Interviewer: The target is phosphoenolpyruvate-protein phosphotransferase from Alcanivoracaceae.

Target sequence: MQERVEAVRQALAVDVCSLYLAFPETDELELVASGGLDPQALGARMTFSQGLTGKVARTGQPVVARHVADHPDYHHVANSGEERFKSYLGIPLRNGDHLIGVLVIQTVIAKSFFHNDIRELHRAGRDVREALLARQGIAGIRTG

Starting binder: DEEARRAIRAIAARLDDEEVKLHYNPFRQLYEQVVGGGTGSPEERRKITLFFEVFMAEYARRLAARQ

Predicted complex (target, then binder):
């Protein structure tokens, strides 16, 4: 999973790409892979009520910000170095109606993400989703 | 602007209904934040406006066609 996330970061020429697993039973997200964040940030947990990534989880819809400081739901991952990133685009990863994760890209310089960024992130999101479902199908039969 | 709109419409025409929705949503958000908030460069605001308007129209057409 970490290799996939790093490949997305490089292909989109962004500063950060991160994957969060969703635990809808407890309304929690966990950072499980990231290119561009401090490795110490892996395993960080947040609730669906926190930040832009929480908003993706709550709404099941993409969230974008040219500059996160201007977004009312902004919240950063503690001790990640994430404070320096201005732009954000996050997309939900779903199996049917079930949220399984959130895929996020960020940049240091404030920028607006356009159609190529959106398209490539969703394409990468489909690949990540399939890998997560394959892993869950092996690890847990009842979660399908 | 006419040529730019035509190019953007060509992009949207290649997308399925879900992809159009997934593009429309971020462009609506950027339009509100950047154009509505008066931030970014004039060129950035113009580009966001064009993408939002084209994708808004295309999304509306796709919704109407599903009825």
């Amino acid at each position: 999973m970490q290799e996939r996330v790093e490949a997305v970061r490089q292909a989109l020429a962004v500063d950060v790409c991160s994957l969060y697993l969703a635990f809808p039973e407890t309304d929690e997200l966990e950072l499980v892979a990231s290119g561009g964040l401090d490795p110490q940030a892996l395993g960080a947990r947040m609730t669906f009520s926190q930040g832009l990534t929480g908003k993706v989880a709550r709404t099941g819809q993409p969230v974008v910000a040219r500059h996160v400081a201007d977004h009312p739901d902004y919240h950063h991952v503690a001790n990640s170095g994430e404070e320096r990133f201005k732009s954000y685009l996050g997309i939900p990863l779903r199996n049917g109606d079930h949220l399984i994760g959130v895929l996020v890209i960020q940049t240091v310089i404030a920028k607006s993400f356009f159609h190529n960024d959106i398209r490539e992130l969703h394409r990468a999101g489909r690949d990540v989703r399939e890998a997560l479902l394959a892993r869950q199908g092996i690890a847990g039969i009842r979660t399908g | 602007d006419e040529e730019a709109r035509r190019a953007i419409r060509a992009i949207a025409a290649r997308l399925d209904d879900e992809e159009v929705k997934l593009h429309y949503n971020p462009f609506r958000q950027l339009y509100e934040q950047v154009v509505g908030g008066g931030t970014g460069s004039p060129e950035e605001r113009r580009k966001i406006t064009l993408f939002f308007e084209v994708f808004m129209a295309e999304y509306a057409r796709r919704l109407a066609a599903r009825q």

Designer: All structures and binding effects here come from computed models of the complex, not from measurements.

Interviewer: The first binder variant is H23L/P26L/I48A. H23 hydrogen-bonds to the backbone of target H115, P26 rests on target V64 and I118, and I48 on target S112 and F114. What happens?

Designer: It is predicted to bind far more weakly, with no reliable binding position. The three effects can't be separated.

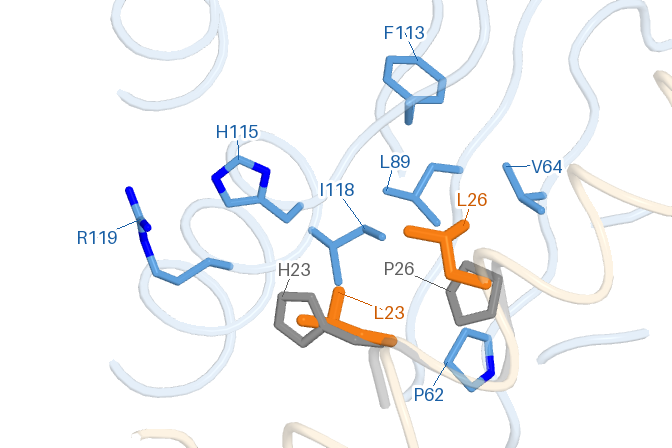
H23L/P26L overlaid on the earlier pose near target V64, H115 and I118, with old side chains gray, new ones orange and target residues blue. These views use one predicted model apiece and draw its polar contacts as dashes; the description keeps to bonds found in a majority of the models.

Interviewer: What about H23F/K47G/L50A? H23 also lies against target I118 and R119, K47 meets target F114, and L50 has no lasting contact.

Designer: Expected affinity drops sharply, and the binder's placement is uncertain. Besides removing a contact, glycine may loosen the third helix.

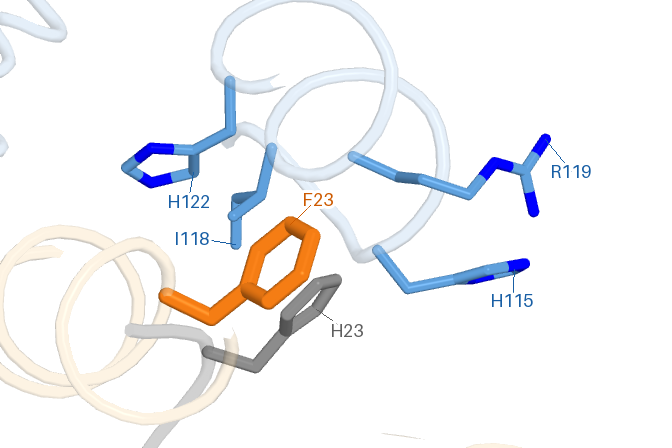
H23F overlaid on the earlier pose, with target H115, I118 and R119.

Interviewer: And I8M, at a first-helix position with no consistent target contact?

Designer: That is expected to reduce affinity. Methionine only grazes target H115, which doesn't explain the loss.

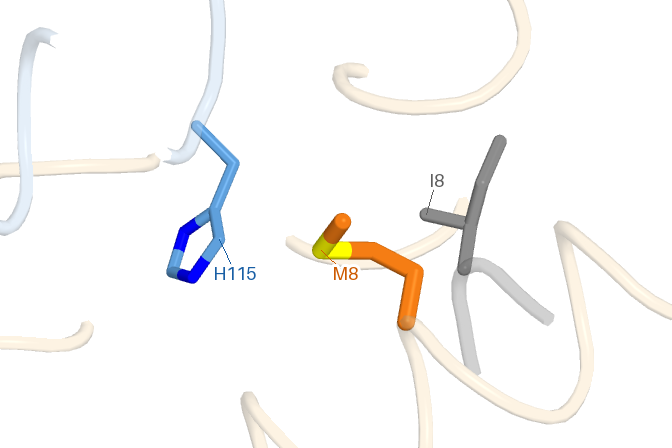
I8M beside target H115.

Interviewer: In T39V/F51Q, loop residue T39 has no regular partner, while F51 in the third helix sits against target F114 and H115.

Designer: The pair is predicted to bind more tightly and becomes the baseline. Q51 keeps both contacts and adds a hydrogen bond to the target's H115 backbone, while V39 brushes target R66. Elsewhere, binder I8, E19 and L30 gain contacts. The new hydrogen bond plausibly helps, though neither substitution appears alone.

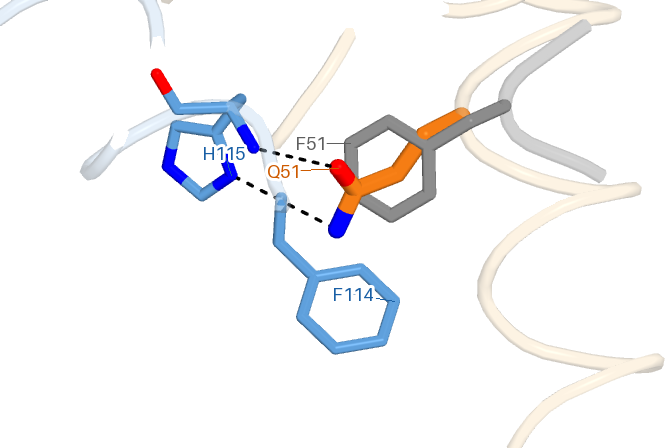
F51Q with target F114 and H115.

Interviewer: From there, I8T/E19F/Q51W changes that glutamine, along with I8, now against target H115, and E19, now salt-bridged to target R126.

Designer: Predicted binding is much weaker, without a dependable pose. Phenylalanine can't form the salt bridge, and tryptophan may fit poorly in glutamine's place.

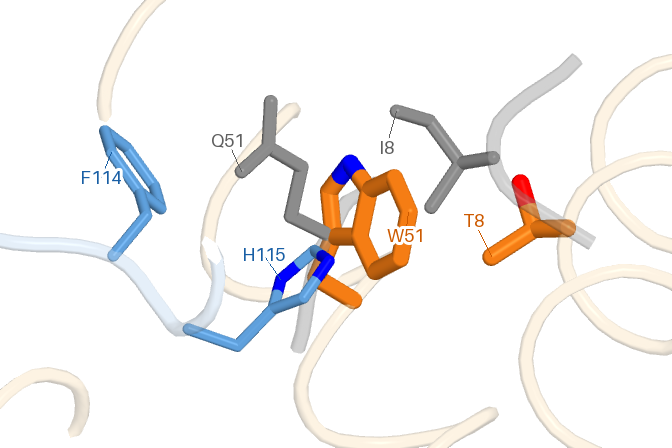
Q51W and I8T near target F114 and H115.

Interviewer: How does H23M/K47R fare? It changes the histidine bonded to target H115 and the lysine on target F114.

Designer: It is expected to reduce affinity greatly. Both new side chains keep the same neighbours, but the hydrogen bond disappears and binder I11 leaves target H115. Packing alone may not replace histidine's polar contact.

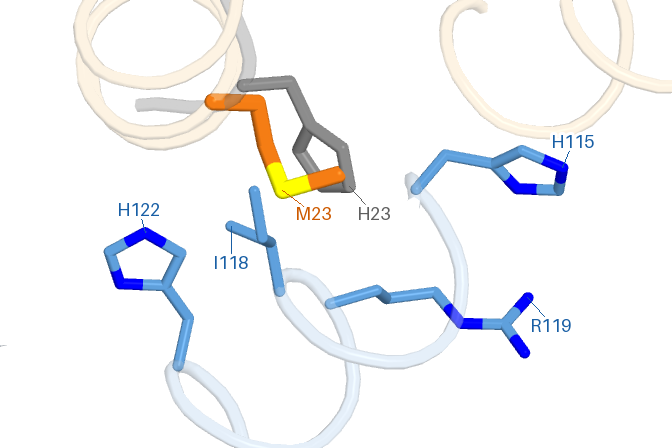
H23M among target H115, I118, R119 and H122.

Interviewer: Take L22T, where the second-helix leucine leans on target H122.

Designer: This variant is predicted to bind far more weakly, and no clear pose emerges. Threonine is shorter, more polar and less suited to helices, so packing or helix stability could suffer.

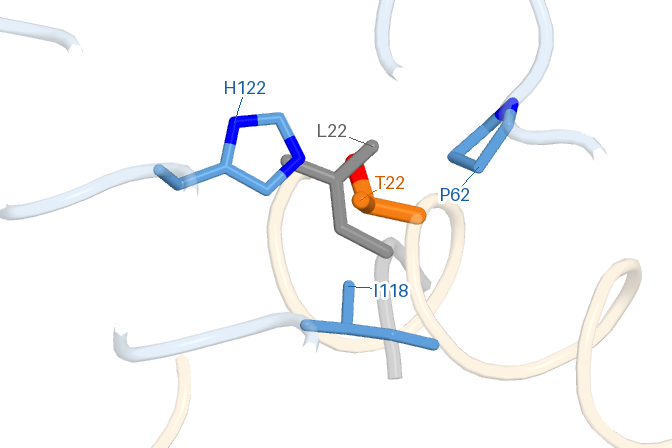
L22T near target P62, I118 and H122.

Interviewer: H23F/N25S/Q51F replaces both residues bonded to the target's H115 backbone, plus N25, which touches target P62.

Designer: A large loss of affinity is expected, with the placement unresolved. Neither phenylalanine side chain can supply those hydrogen bonds, a likely contributor.

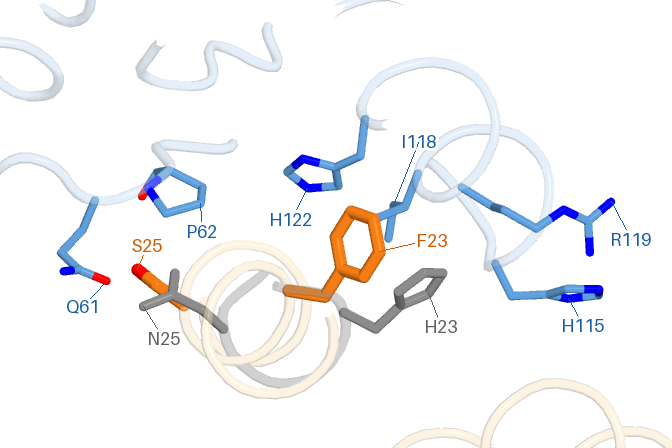
H23F/N25S overlaid on the earlier pose, with target Q61, P62 and H115.

Interviewer: What of P26K/E44W? P26 contacts target I118, while E44 forms a salt bridge with target R66 and hydrogen-bonds to target S112.

Designer: Modelled binding is far weaker, with no trustworthy arrangement. Tryptophan can't reproduce glutamate's polar network, and lysine probably brings charge into a hydrophobic patch.

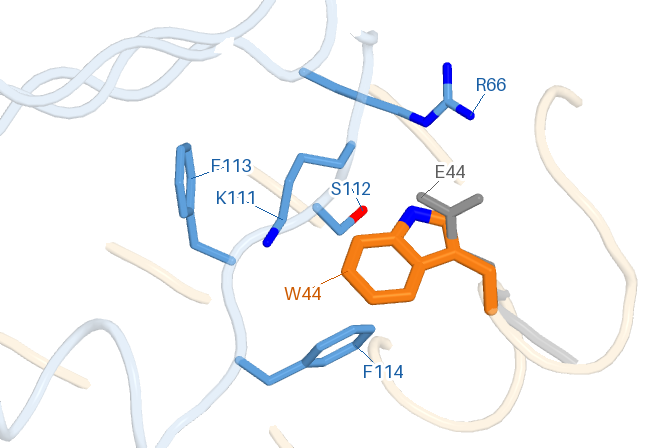
E44W overlaid on the earlier pose, by target R66 and S112.

Interviewer: Q33F/Q51L changes two glutamines that hydrogen-bond to the target's backbone, Q33 at V64 and R66, and Q51 at H115.

Designer: The variant is predicted to bind much more weakly and doesn't dock convincingly. Those backbone groups probably need polar partners.

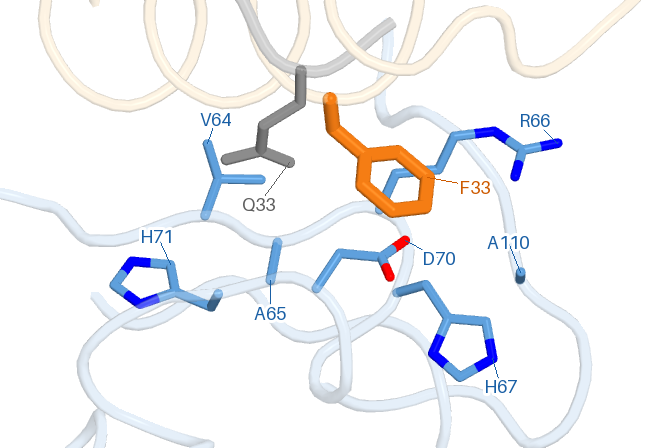
Q33F overlaid on the earlier pose, by target V64, A65 and R66.

Interviewer: Next is L22N/F27V/V34E, along the second helix. L22 meets target H122, F27 meets target F114, H115 and I118, and V34 meets target R66.

Designer: Expected affinity falls steeply. There is no reliable pose to inspect, but the loss of so much hydrophobic surface is a reasonable explanation.

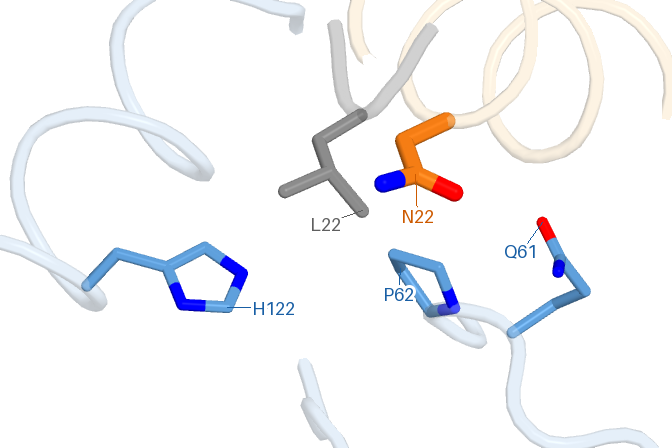
L22N near target Q61, P62 and H122.

Interviewer: What does P26L do alone? The proline sits within the second helix, against target I118.

Designer: It is expected to enhance affinity greatly, and it joins the baseline. Leucine reaches target P62, V64 and L89 as well as I118. Binder L22 gains packing and N25 bonds to target Q61, although the E19 salt bridge goes. Leucine probably fills a hydrophobic hollow and may steady the helix. The first variant's other substitutions apparently masked this benefit.

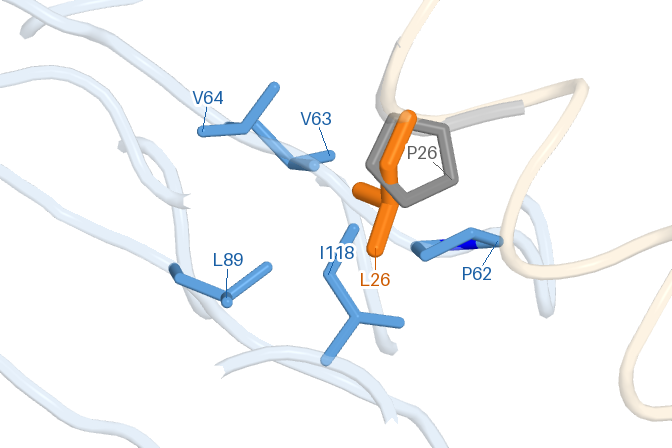
P26L with target P62, V64, L89 and I118.

Interviewer: I11M/E19Q/L26K changes that leucine, together with I11 on target H115 and E19, now on target H122.

Designer: Much weaker binding is predicted, with no settled placement. Both variants with lysine at binder position 26 fare badly, consistent with a nonpolar site, though neither isolates it.

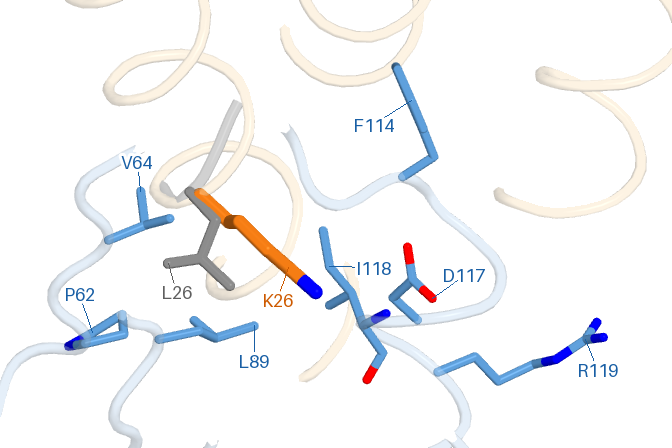
L26K overlaid on the earlier pose, near target V64, L89 and I118.

Interviewer: And G40I/E44P? Loop residue G40 skims target R66, and E44 links target R66 and S112.

Designer: Together they are expected to reduce affinity. I40 lies against target R66, but P44 only grazes target S112 and F114, and binder V34 and I48 lose contacts. The added packing seems not to repay the lost salt bridge and hydrogen bonds.

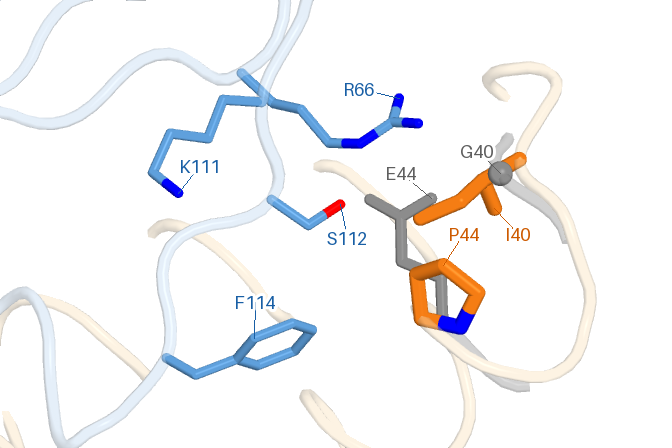
G40I/E44P with target R66, S112 and F114.

Interviewer: Consider N25T/F27L/L50I. N25 bonds to target Q61, F27 spans target F114, H115 and I118, and L50 has no steady partner.

Designer: Predicted affinity is essentially unchanged, so the baseline stays. T25 touches target P62 without the hydrogen bond, and L27 retains only target I118. New contacts from binder L26 and L30 may compensate.

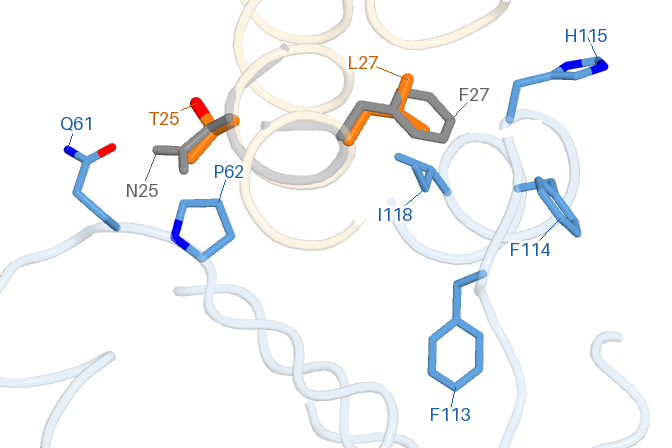
N25T/F27L near target Q61, P62, F114 and I118.

Interviewer: F27Y/E44S alters the same phenylalanine and the glutamate between target R66 and S112.

Designer: This one is predicted to bind far more weakly. Y27 gains a hydrogen bond to the target's H115 backbone, but binder Q51 loses its own, and S44 makes no lasting contact. Losing glutamate's network is a likely factor.

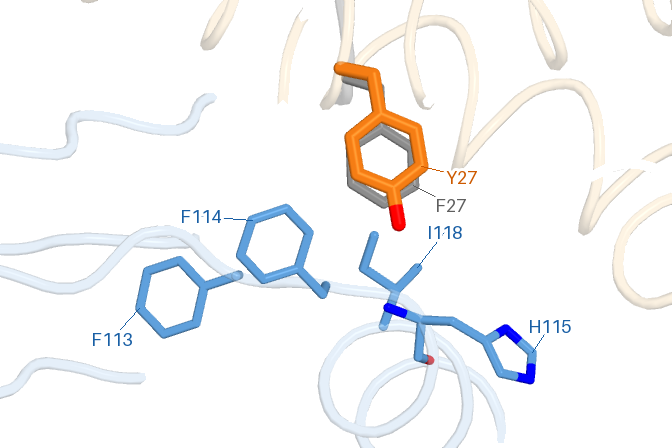
F27Y beside target F114, H115 and I118.

Interviewer: What about L22V/H23G/N25I? L22 now touches target P62, I118 and H122, H23 lies on target H115, I118 and R119, and N25 bonds to target Q61.

Designer: Affinity is expected to fall a long way. V22 and G23 hardly reach the target, and I25 keeps only packing against target P62. The smaller residues probably leave this patch underfilled.

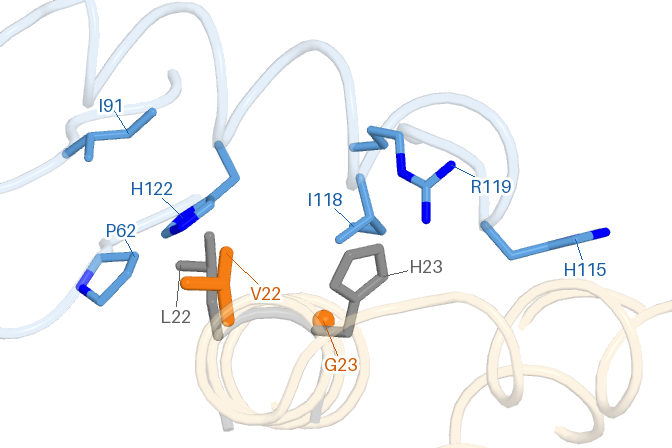
L22V/H23G with target P62, H115, I118 and H122.

Interviewer: In I8M/D16E/I48L, I8 currently lacks a stable contact, loop residue D16 forms a salt bridge with target R126, and I48 rests on target S112 and F114.

Designer: The combination is expected to enhance affinity and becomes the baseline. M8 settles against target H115, E16 loses the salt bridge, L48 keeps only target F114, and binder L30 gains target F113. These contacts don't clearly explain the gain. Since I8M alone was unfavorable earlier, either its effect depends on context or the others outweigh it.

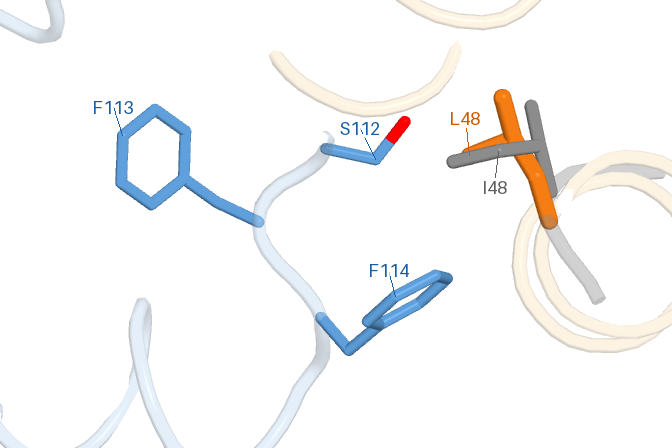
I48L near target S112, F113 and F114.

Interviewer: And H23F by itself? Here histidine bonds to the target's H115 backbone and touches target H115, I118 and R119.

Designer: It is predicted to bind more weakly. Phenylalanine keeps those neighbours but lacks the hydrogen bond, which suggests that histidine's polarity matters as well as its shape.

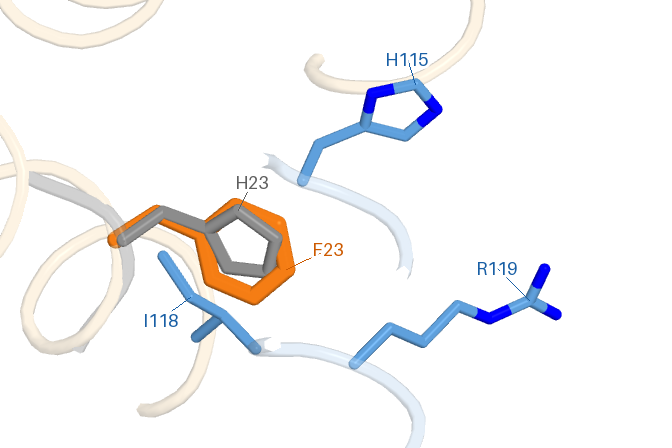
H23F with target H115, I118 and R119.

Interviewer: Which design comes out best?

Designer: The one carrying I8M/D16E/P26L/T39V/I48L/F51Q. It is predicted to bind far more tightly than the start, with a confidently modelled interface.

Final binder: DEEARRAMRAIAARLEDEEVKLHYNLFRQLYEQVVGGGVGSPEERRKLTLQFEVFMAEYARRLAARQ

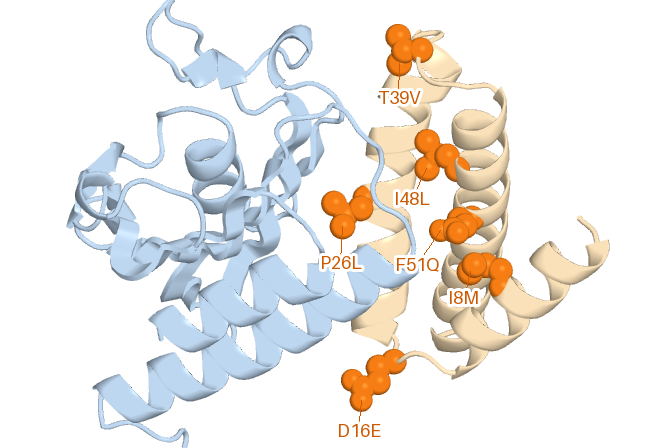
The final complex, with the target pale blue, the binder pale orange and side chains that differ from the start as orange spheres.

Interviewer: What does this target want from a binder?

Designer: The predictions favor a hydrophobic face on the binder's second helix. The clearest evidence is for leucine at 26, against target P62, V64, L89 and I118, and leucine at 22, beside target H122. Binder F27, L30 and L48 extend that packing, with leucine tolerated at 27 in one combination.

Around this face, they favor polar side chains that reach the target's backbone: binder H23 and Q51 at target H115, and binder Q33 along the target's V64 strand. Binder Q29 bonds there too, but is never varied. Glutamate at 44 pairs with target R66 and S112. Among these polar positions, only 23 is changed alone, so the others are less certain.

The predictions argue against shrinking binder residues 22 or 23, putting lysine at 26, removing the glutamate at 44, or trading those backbone hydrogen bonds for nonpolar bulk.